The target was a DUF1048 domain-containing protein from Lactobacillaceae.

Target sequence: MENFFKKIIGDKKEYKAFKKQAAELPSPYKETFEALEKYMWNFAKGDGFLKVQQEMLEIFQENAEEQVPVKNIIGDDPVKFCDDIMSQYPDDLWLITSQNKLRNQIKTLI

Starting minibinder sequence: SEAARIIRGLARIEAAGGPEPEDEDFLASAENYLVQLSDADFVKFMRDFYAVIEERAAKSDDKAFKERVKRFKIFLKEAGVELGQ

The two are predicted to dock like this:
Amino acid sequence: MENFFKKIIGDKKEYKAFKKQAAELPSPYKETFEALEKYMWNFAKGDGFLKVQQEMLEIFQENAEEQVPVKNIIGDDPVKFCDDIMSQYPDDLWLITSQNKLRNQIKTLI
Amino acid sequence: SEAARIIRGLARIEAAGGPEPEDEDFLASAENYLVQLSDADFVKFMRDFYAVIEERAAKSDDKAFKERVKRFKIFLKEAGVELGQ
């Protein structure tokens, strides 16, 4: 269990640094980002989720610097925006992993 | 509680000598839970987990398990976690 807890200690430090950076976003980018992050935690599996969050933070930081309207960042559907980002990390999501398990299991039976 | 459920699962894995492939989803879920805890609650969790595995090790004839628990105690002290007597 030492390695498990060492990994978590490191991940918590990284997560706190990430939260500090996200909190430094100007409004309304900060509030938008925090809402998207909260939604996406529902689907997290393992440490790859933090990679998803860091990619999204970079997008928001760059667009906030250029004053791009939030609607132009996320489009018409914030759920679709999140799903598009999360789809790049299929091994880090409970739903996609479960879907692939089912596909693979049935494939061997047909 | 969620903490107690996770402690029981981690204690089972520690006593068994490590995770099996079927433990992967449990460990990923436990990690997500623990990452989100406050520092105080995370320290409490580690202390409570140690208390469980120390008690099991005291009753066990498994020398490898007893040694892993001793190493875990050293790890907690090095991480700055205060342990009860």
């Amino acid at each position: 269990m030492e390695n498990f807890f060492k990994k978590i200690i490191g991940d918590k430090k990284e997560y706190k640094a990430f939260k500090k950076q996200a909190a430094e976003l100007p409004s309304p980018y900060k509030e938008t980002f925090e809402a998207l992050e909260k939604y996406m935690w529902n689907f997290a599996k393992g440490d790859g989720f933090l990679k998803v969050q860091q990619e999204m933070l970079e997008i928001f930081q760059e667009n906030a610097e250029e004053q791009v309207p939030v609607k132009n960042i996320i489009g018409d559907d914030p759920v679709k925006f999140c799903d598009d980002i999360m789809s790049q990390y299929p091994d880090d999501l409970w739903l996609i992993t479960s879907q692939n398990k089912l596909r693979n299991q049935i494939k061997t039976l047909i | 509680s969620e903490a107690a459920r996770i402690i029981r699962g981690l204690a089972r894995i520690e006593a068994a000598g490590g995770p099996e492939p079927e433990d992967e989803d449990f460990l990923a879920s436990a990690e997500n839970y623990l990452v989100q805890l406050s520092d105080a609650d995370f320290v409490k969790f580690m202390r409570d987990f140690y208390a469980v595995i120390e008690e099991r090790a005291a009753k066990s004839d498994d020398k490898a398990f007893k040694e892993r628990v001793k190493r875990f105690k050293i790890f907690l002290k090095e991480a700055g976690v205060e342990l009860g007597q």

All structures and binding effects described here were computed rather than measured.

## Candidate 1

Once Asp25→Ile and Asn32→Leu were introduced into helix 2, the binder was predicted to bind about as well as the starting design, which remained the template for further substitutions. Asp25 had formed salt bridges with target Lys45 and Lys101 and rested against Trp94, whereas isoleucine only grazed Lys45. Leu32 lost a hydrogen bond to the target's Ala44 backbone but extended its packing to Lys45, Gly46, Phe49 and Leu50. The added packing may have offset the polar losses.

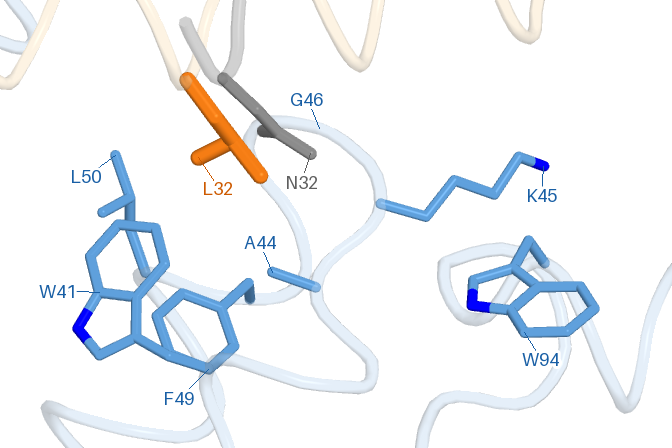
Asn32→Leu, with the old side chain in gray, the new one in orange, and target residues including Trp41, Ala44 and Leu50 in blue. Each close-up shows one of several predicted models, with close polar atoms joined by dashes; the text goes by what most predictions agree on, which may be fewer bonds.

## Candidate 2

With Leu37→Met and Met46→Leu, the modelled interaction was essentially undisturbed, and neither substitution was kept. Binder loop residue 37 still hydrogen-bonded to target Lys12 through its backbone. In helix 3, leucine lay against target Phe5 as methionine had, consistent with an exchange between similarly sized hydrophobic side chains.

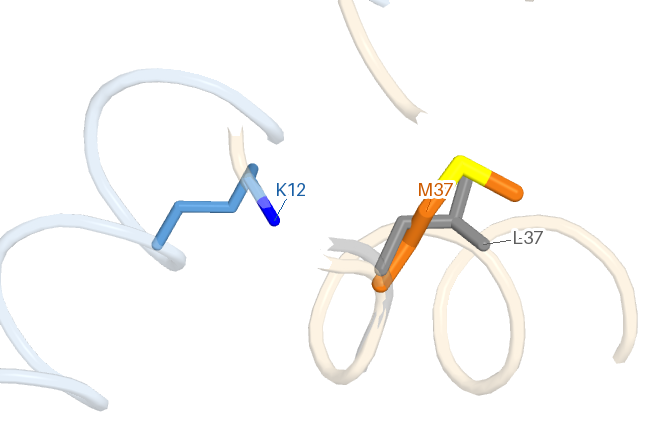
Leu37→Met beside target Lys12.

## Candidate 3

Carrying Asp39→Ser and Phe42→Tyr in helix 3, the binder was predicted to bind far worse than the template, and the pair was dropped. Asp39 had formed a salt bridge with target Lys16, while Phe42 had nestled among target Phe5, Ile8, Ile9 and Lys12. The candidate could not be placed reliably on the target. Removing the charge or adding a hydroxyl to a largely nonpolar site could each have contributed.

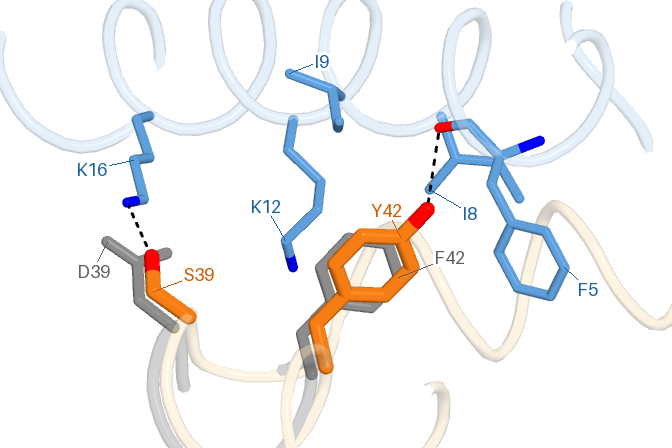
Phe42→Tyr and Asp39→Ser with target Phe5, Ile8, Ile9, Lys12 and Lys16.

## Candidate 4

The next substitution was Gln36→Arg in helix 2. It improved predicted binding, and the candidate became the template. Glutamine had contacted target Trp41, and arginine also reached Tyr15, while neighboring binder Val35 gained packing against target Asp11 and Lys12. Arginine's length and flat guanidinium group plausibly suited this aromatic surface.

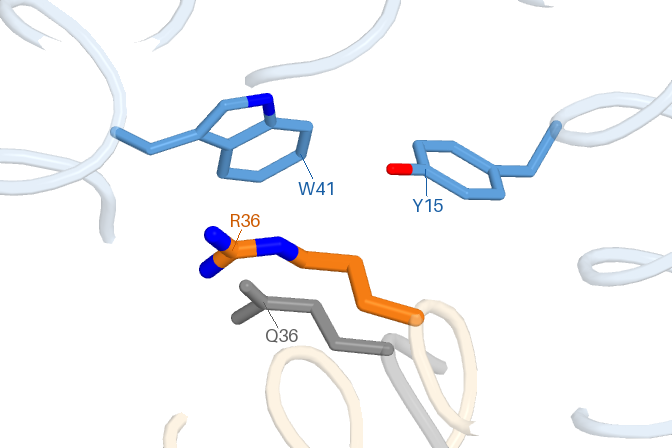
Gln36→Arg with target Tyr15 and Trp41.

## Candidate 5

The predicted effect of Val35→Ala and Phe75→Lys was weaker binding, so the template stood. Ala35 retained contact with target Asp11 but lost Lys12 and Tyr15. In helix 4, Lys75 formed a salt bridge with target Glu2 but gave up the phenylalanine's packing against Phe5 and Lys6. Binder Phe42 also lost contact with target Phe5. Reduced packing at either substituted site may have outweighed the new charge pair.

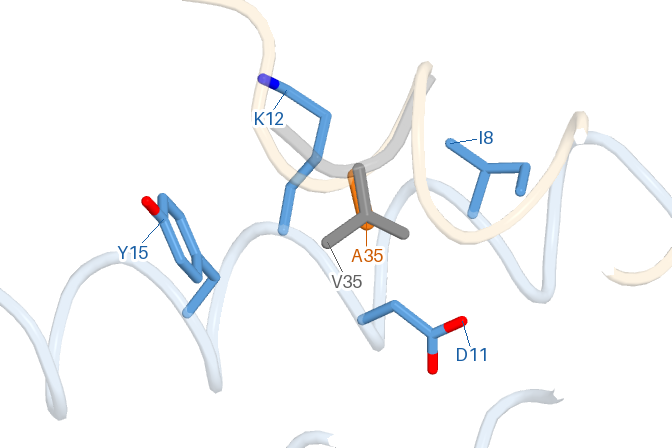
Val35→Ala with target Ile8, Asp11, Lys12 and Tyr15.

## Candidate 6

Once Glu20→Asn was introduced, the binder was expected to bind much as before, and the substitution was not retained. Neither side chain at this loop position made lasting contact with the target, which probably explained the tolerance. Binder Ile13 lost contact with target Met1 at no evident cost.

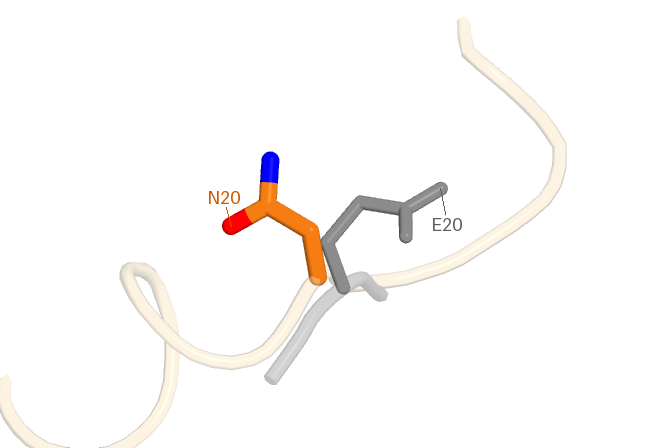
Glu20→Asn, with no target residue near enough to be drawn.

## Candidate 7

Due to Leu34→Ile and Leu37→Tyr, the predicted interaction was severely undermined, and both were discarded. In helix 2 of the template, Leu34 lay against target Phe4 and Ile8, and the backbones of both leucines hydrogen-bonded to target Lys12. No dependable binding arrangement emerged for the candidate. A β-branched residue in the helix or a bulky ring in the adjoining loop may have disturbed the fit, but the cause remained unresolved.

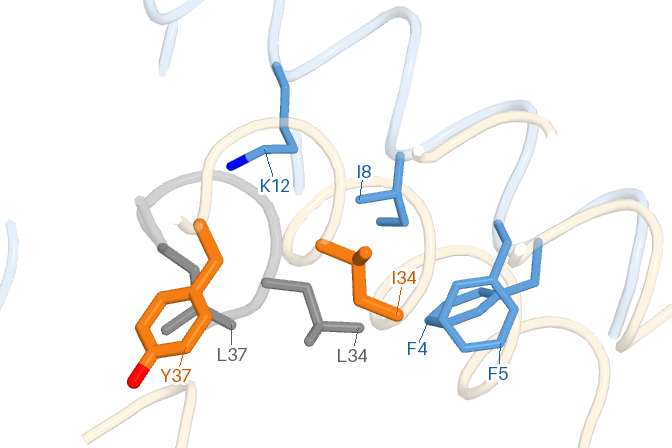
Leu34→Ile and Leu37→Tyr overlaid on the template's pose, with target Phe4, Phe5, Ile8 and Lys12.

## Candidate 8

Carrying Glu31→Trp and Glu54→Lys, the binder was predicted to bind far better than the template and replaced it. Glu31, in helix 2, had formed a salt bridge with target Lys7 but sat close to the like charges of Asp11 and Asp47. Tryptophan packed against target Ile8, Asp11, Trp41, Gly46, Asp47 and Leu50 and hydrogen-bonded to Asp11. Binder Leu34 and Val35 lost their backbone hydrogen bonds to target Lys12.

Broader packing and relief of repulsion at position 31 offered a plausible explanation. Position 54, in helix 3, had no persistent target contact before or after, although a contribution from its charge reversal could not be excluded.

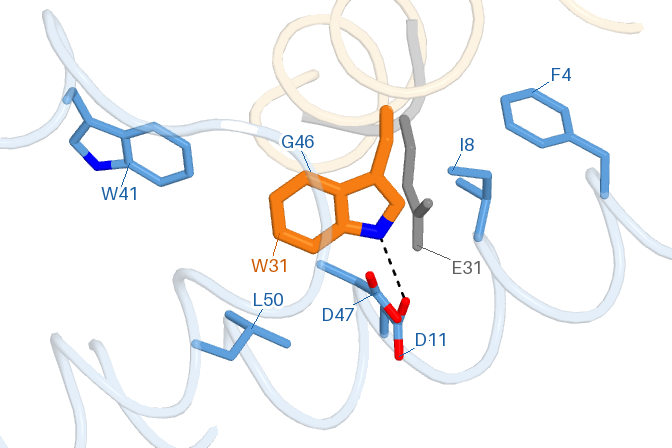
Glu31→Trp among target residues including Ile8, Asp11, Trp41, Asp47 and Leu50.

## Candidate 9

This candidate combined Trp31→Tyr with Met46→Leu. The pair greatly impaired predicted binding and was dropped. Tyrosine preserved the hydrogen bond to target Asp11 but contacted Phe4 and Lys7 in place of Trp41 and Leu50. Binder Asn32 also lost its hydrogen bond to target Ala44. Because Leu46 still touched target Phe5 and had been tolerated in candidate 2, loss of the larger indole ring was the likelier cause.

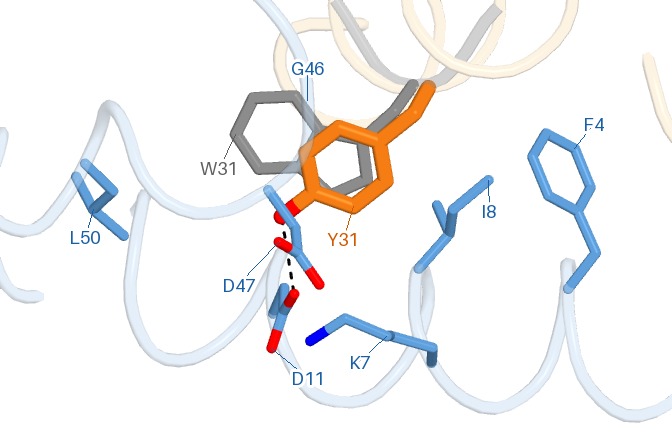
Trp31→Tyr with target residues including Phe4, Lys7, Asp11 and Leu50.

## Candidate 10

The expected effect of Glu14→Arg and Trp31→Ile was much weaker binding, and the template was retained. Glu14, in helix 1, had contacted target Met1 and hydrogen-bonded to its backbone. Arginine reversed the charge near the target's amino terminus, while isoleucine lacked tryptophan's broad surface and side-chain hydrogen-bond donor. Either could have been responsible, and the modelled complex was too uncertain to show new contacts.

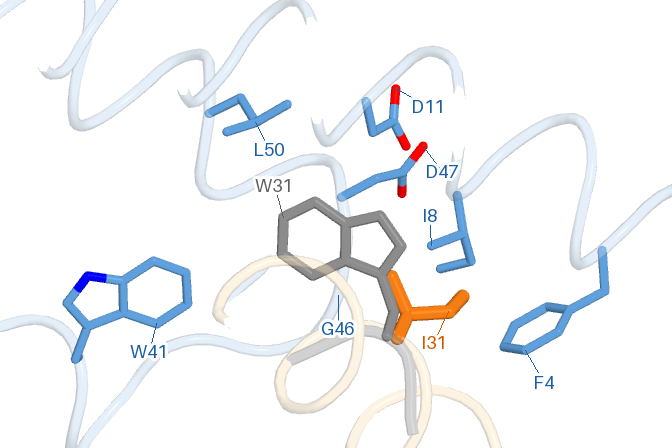
Trp31→Ile overlaid on the template's pose, with target residues including Ile8, Asp11, Trp41 and Leu50.

## Candidate 11

Once Val35→Thr was introduced, the binder was predicted to hold the target more loosely, and valine was kept. Threonine contacted target Tyr15 instead of packing against Asp11 and Lys12. Backbone hydrogen bonds from binder residues 34 and 35 to target Lys12 returned but did not compensate. Since the side chains are similar in shape, the result suggested that valine's nonpolar surface mattered.

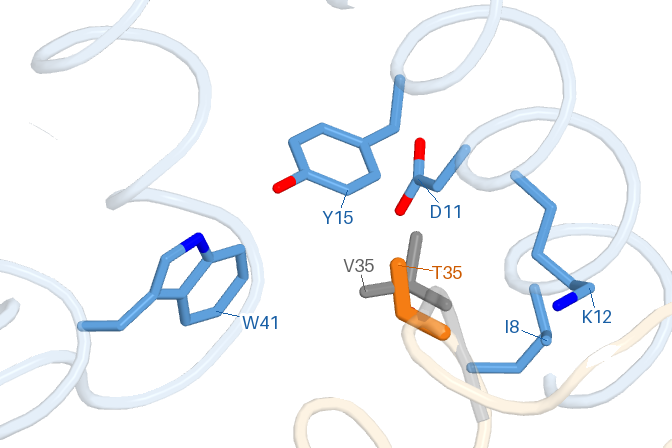
Val35→Thr with target residues including Asp11, Lys12 and Tyr15.

## Candidate 12

Due to Val35→Gln and Phe75→Arg, the computed interaction was greatly weakened, and neither was carried forward. Gln35 added contacts with target Tyr15 and Trp41 and hydrogen bonds with Asp11 and Lys12, so its contacts did not explain the decline. Arg75, like lysine earlier, paired with target Glu2 while losing Phe5 and Lys6, and binder Phe42 again parted from target Phe5. A positive charge near target Lys6 may have been unfavorable, but it was never tested alone.

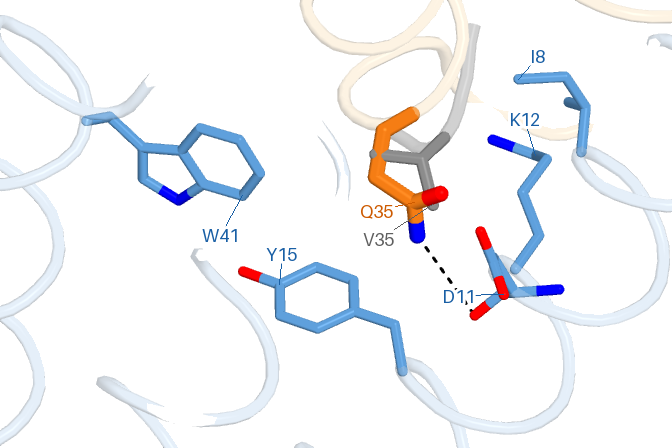
Val35→Gln with target Ile8, Asp11, Lys12, Tyr15 and Trp41.

## Candidate 13

Carrying Leu37→His and Phe49→Trp, the binder was predicted to bind much like the template, which stayed unchanged. His37 preserved the backbone hydrogen bond to target Lys12. In helix 3, Trp49 lay against target Met1 and Phe5 just as phenylalanine had, so the larger ring apparently added little.

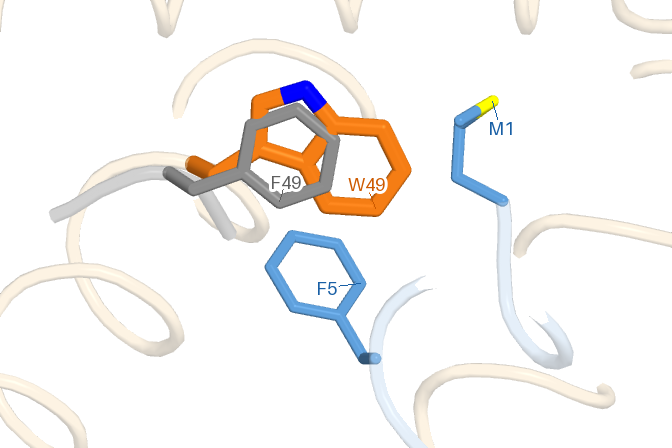
Phe49→Trp with target Met1 and Phe5.

## Candidate 14

The reversion Arg36→Gln was tested with Ser38→Thr. The pair made little difference to predicted binding and was not kept. Either residue at binder loop position 38 only brushed target Lys12. Both arginine and glutamine contacted target Trp41, and the template's Arg36 no longer reached target Tyr15, which may explain why its earlier advantage was not seen.

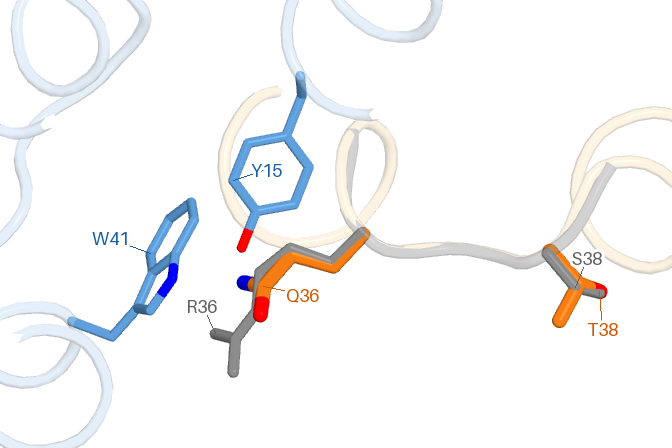
Arg36→Gln and Ser38→Thr with target Tyr15 and Trp41.

## Candidate 15

The predicted effect of Ser29→Ala and Phe75→Glu was stronger binding, and both entered the template. Ala29, in helix 2, kept serine's contact with target Trp94. Glu75 lost target Phe5 but stayed against Glu2 and Lys6, forming a salt bridge with the latter. Binder Phe72 and Leu76 gained contacts with target Met1 and Glu2, respectively, although binder Glu14 now lay near the like charge of target Glu2. The salt bridge, alanine's preference for helices, or both may have produced the gain.

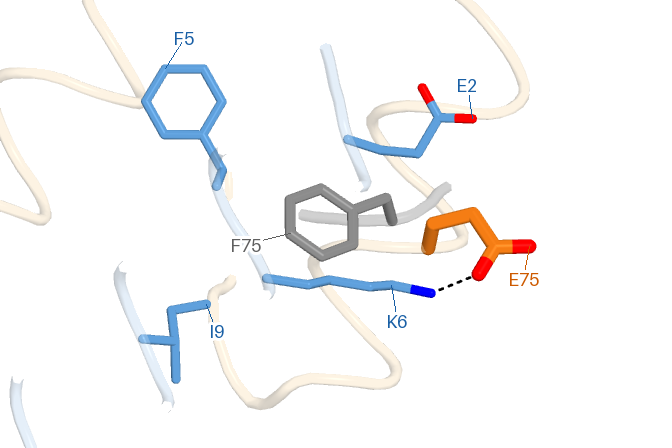
Phe75→Glu with target Glu2, Phe5, Lys6 and Ile9.

## Candidate 16

Once Asn32→Val and Glu75→Gln were introduced, the binder was predicted to bind more loosely, and the template stood. Val32 traded asparagine's hydrogen bonds to the target backbone at Ala44 and Gly46 for packing against Trp41 and Ala44. Gln75 hydrogen-bonded to the backbone of target Glu2 but lost the salt bridge with Lys6. Either polar loss could have accounted for the decline.

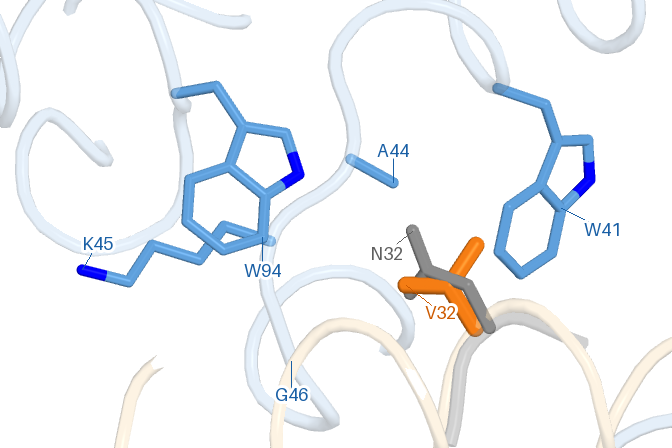
Asn32→Val with target residues including Trp41, Ala44 and Gly46.

## Final design

Candidate 15 was the best design overall, with far better predicted binding than the start and a confidently modelled interface. It carried Ser29→Ala, Glu31→Trp, Gln36→Arg, Glu54→Lys and Phe75→Glu.

Final sequence: SEAARIIRGLARIEAAGGPEPEDEDFLAAAWNYLVRLSDADFVKFMRDFYAVIKERAAKSDDKAFKERVKRFKIELKEAGVELGQ

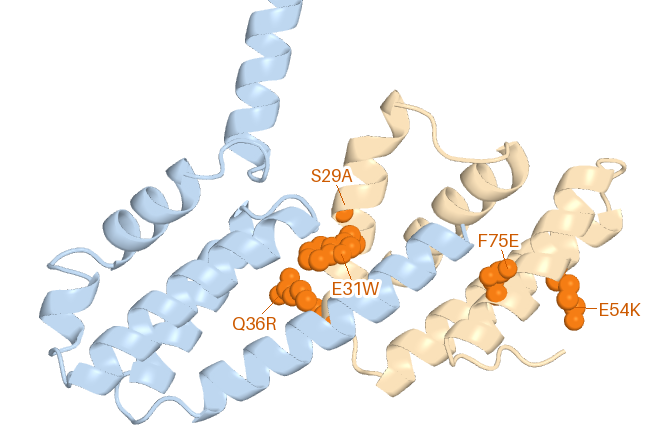
The final complex, with the target in pale blue, the binder in pale orange and the side chains that differ from the start as orange spheres.

## What the predictions favored

The predictions favored a hydrophobic binder face against target Met1, Phe4, Phe5, Ile8 and Ile9, supplied by residues including binder Leu10, Leu34, Phe42, Met46, Phe49 and Phe72. At binder position 31, they favored tryptophan, which spanned target Ile8, Trp41 and Leu50 while hydrogen-bonding to Asp11. Nonpolar valine was preferred at position 35. Arginine at 36, beside target Trp41, helped initially but appeared dispensable later.

The best design also had acidic side chains facing target lysines: binder Asp25 with Lys45 and Lys101, binder Asp39 with Lys16, and binder Glu75 with Lys6. Binder Glu14 and Asn32 hydrogen-bonded to the target backbone. None of these polar residues was tested alone, and Asp25 and Asn32 could be replaced together at little predicted cost.

The predictions argued against threonine at binder position 35. On evidence from paired substitutions only, they also disfavored glutamate, tyrosine or isoleucine at 31, alanine or glutamine at 35, and a positive charge at 75. The remaining combinations to avoid were Asp39→Ser with Phe42→Tyr, Leu34→Ile with Leu37→Tyr, and, less severely, Asn32→Val with Glu75→Gln.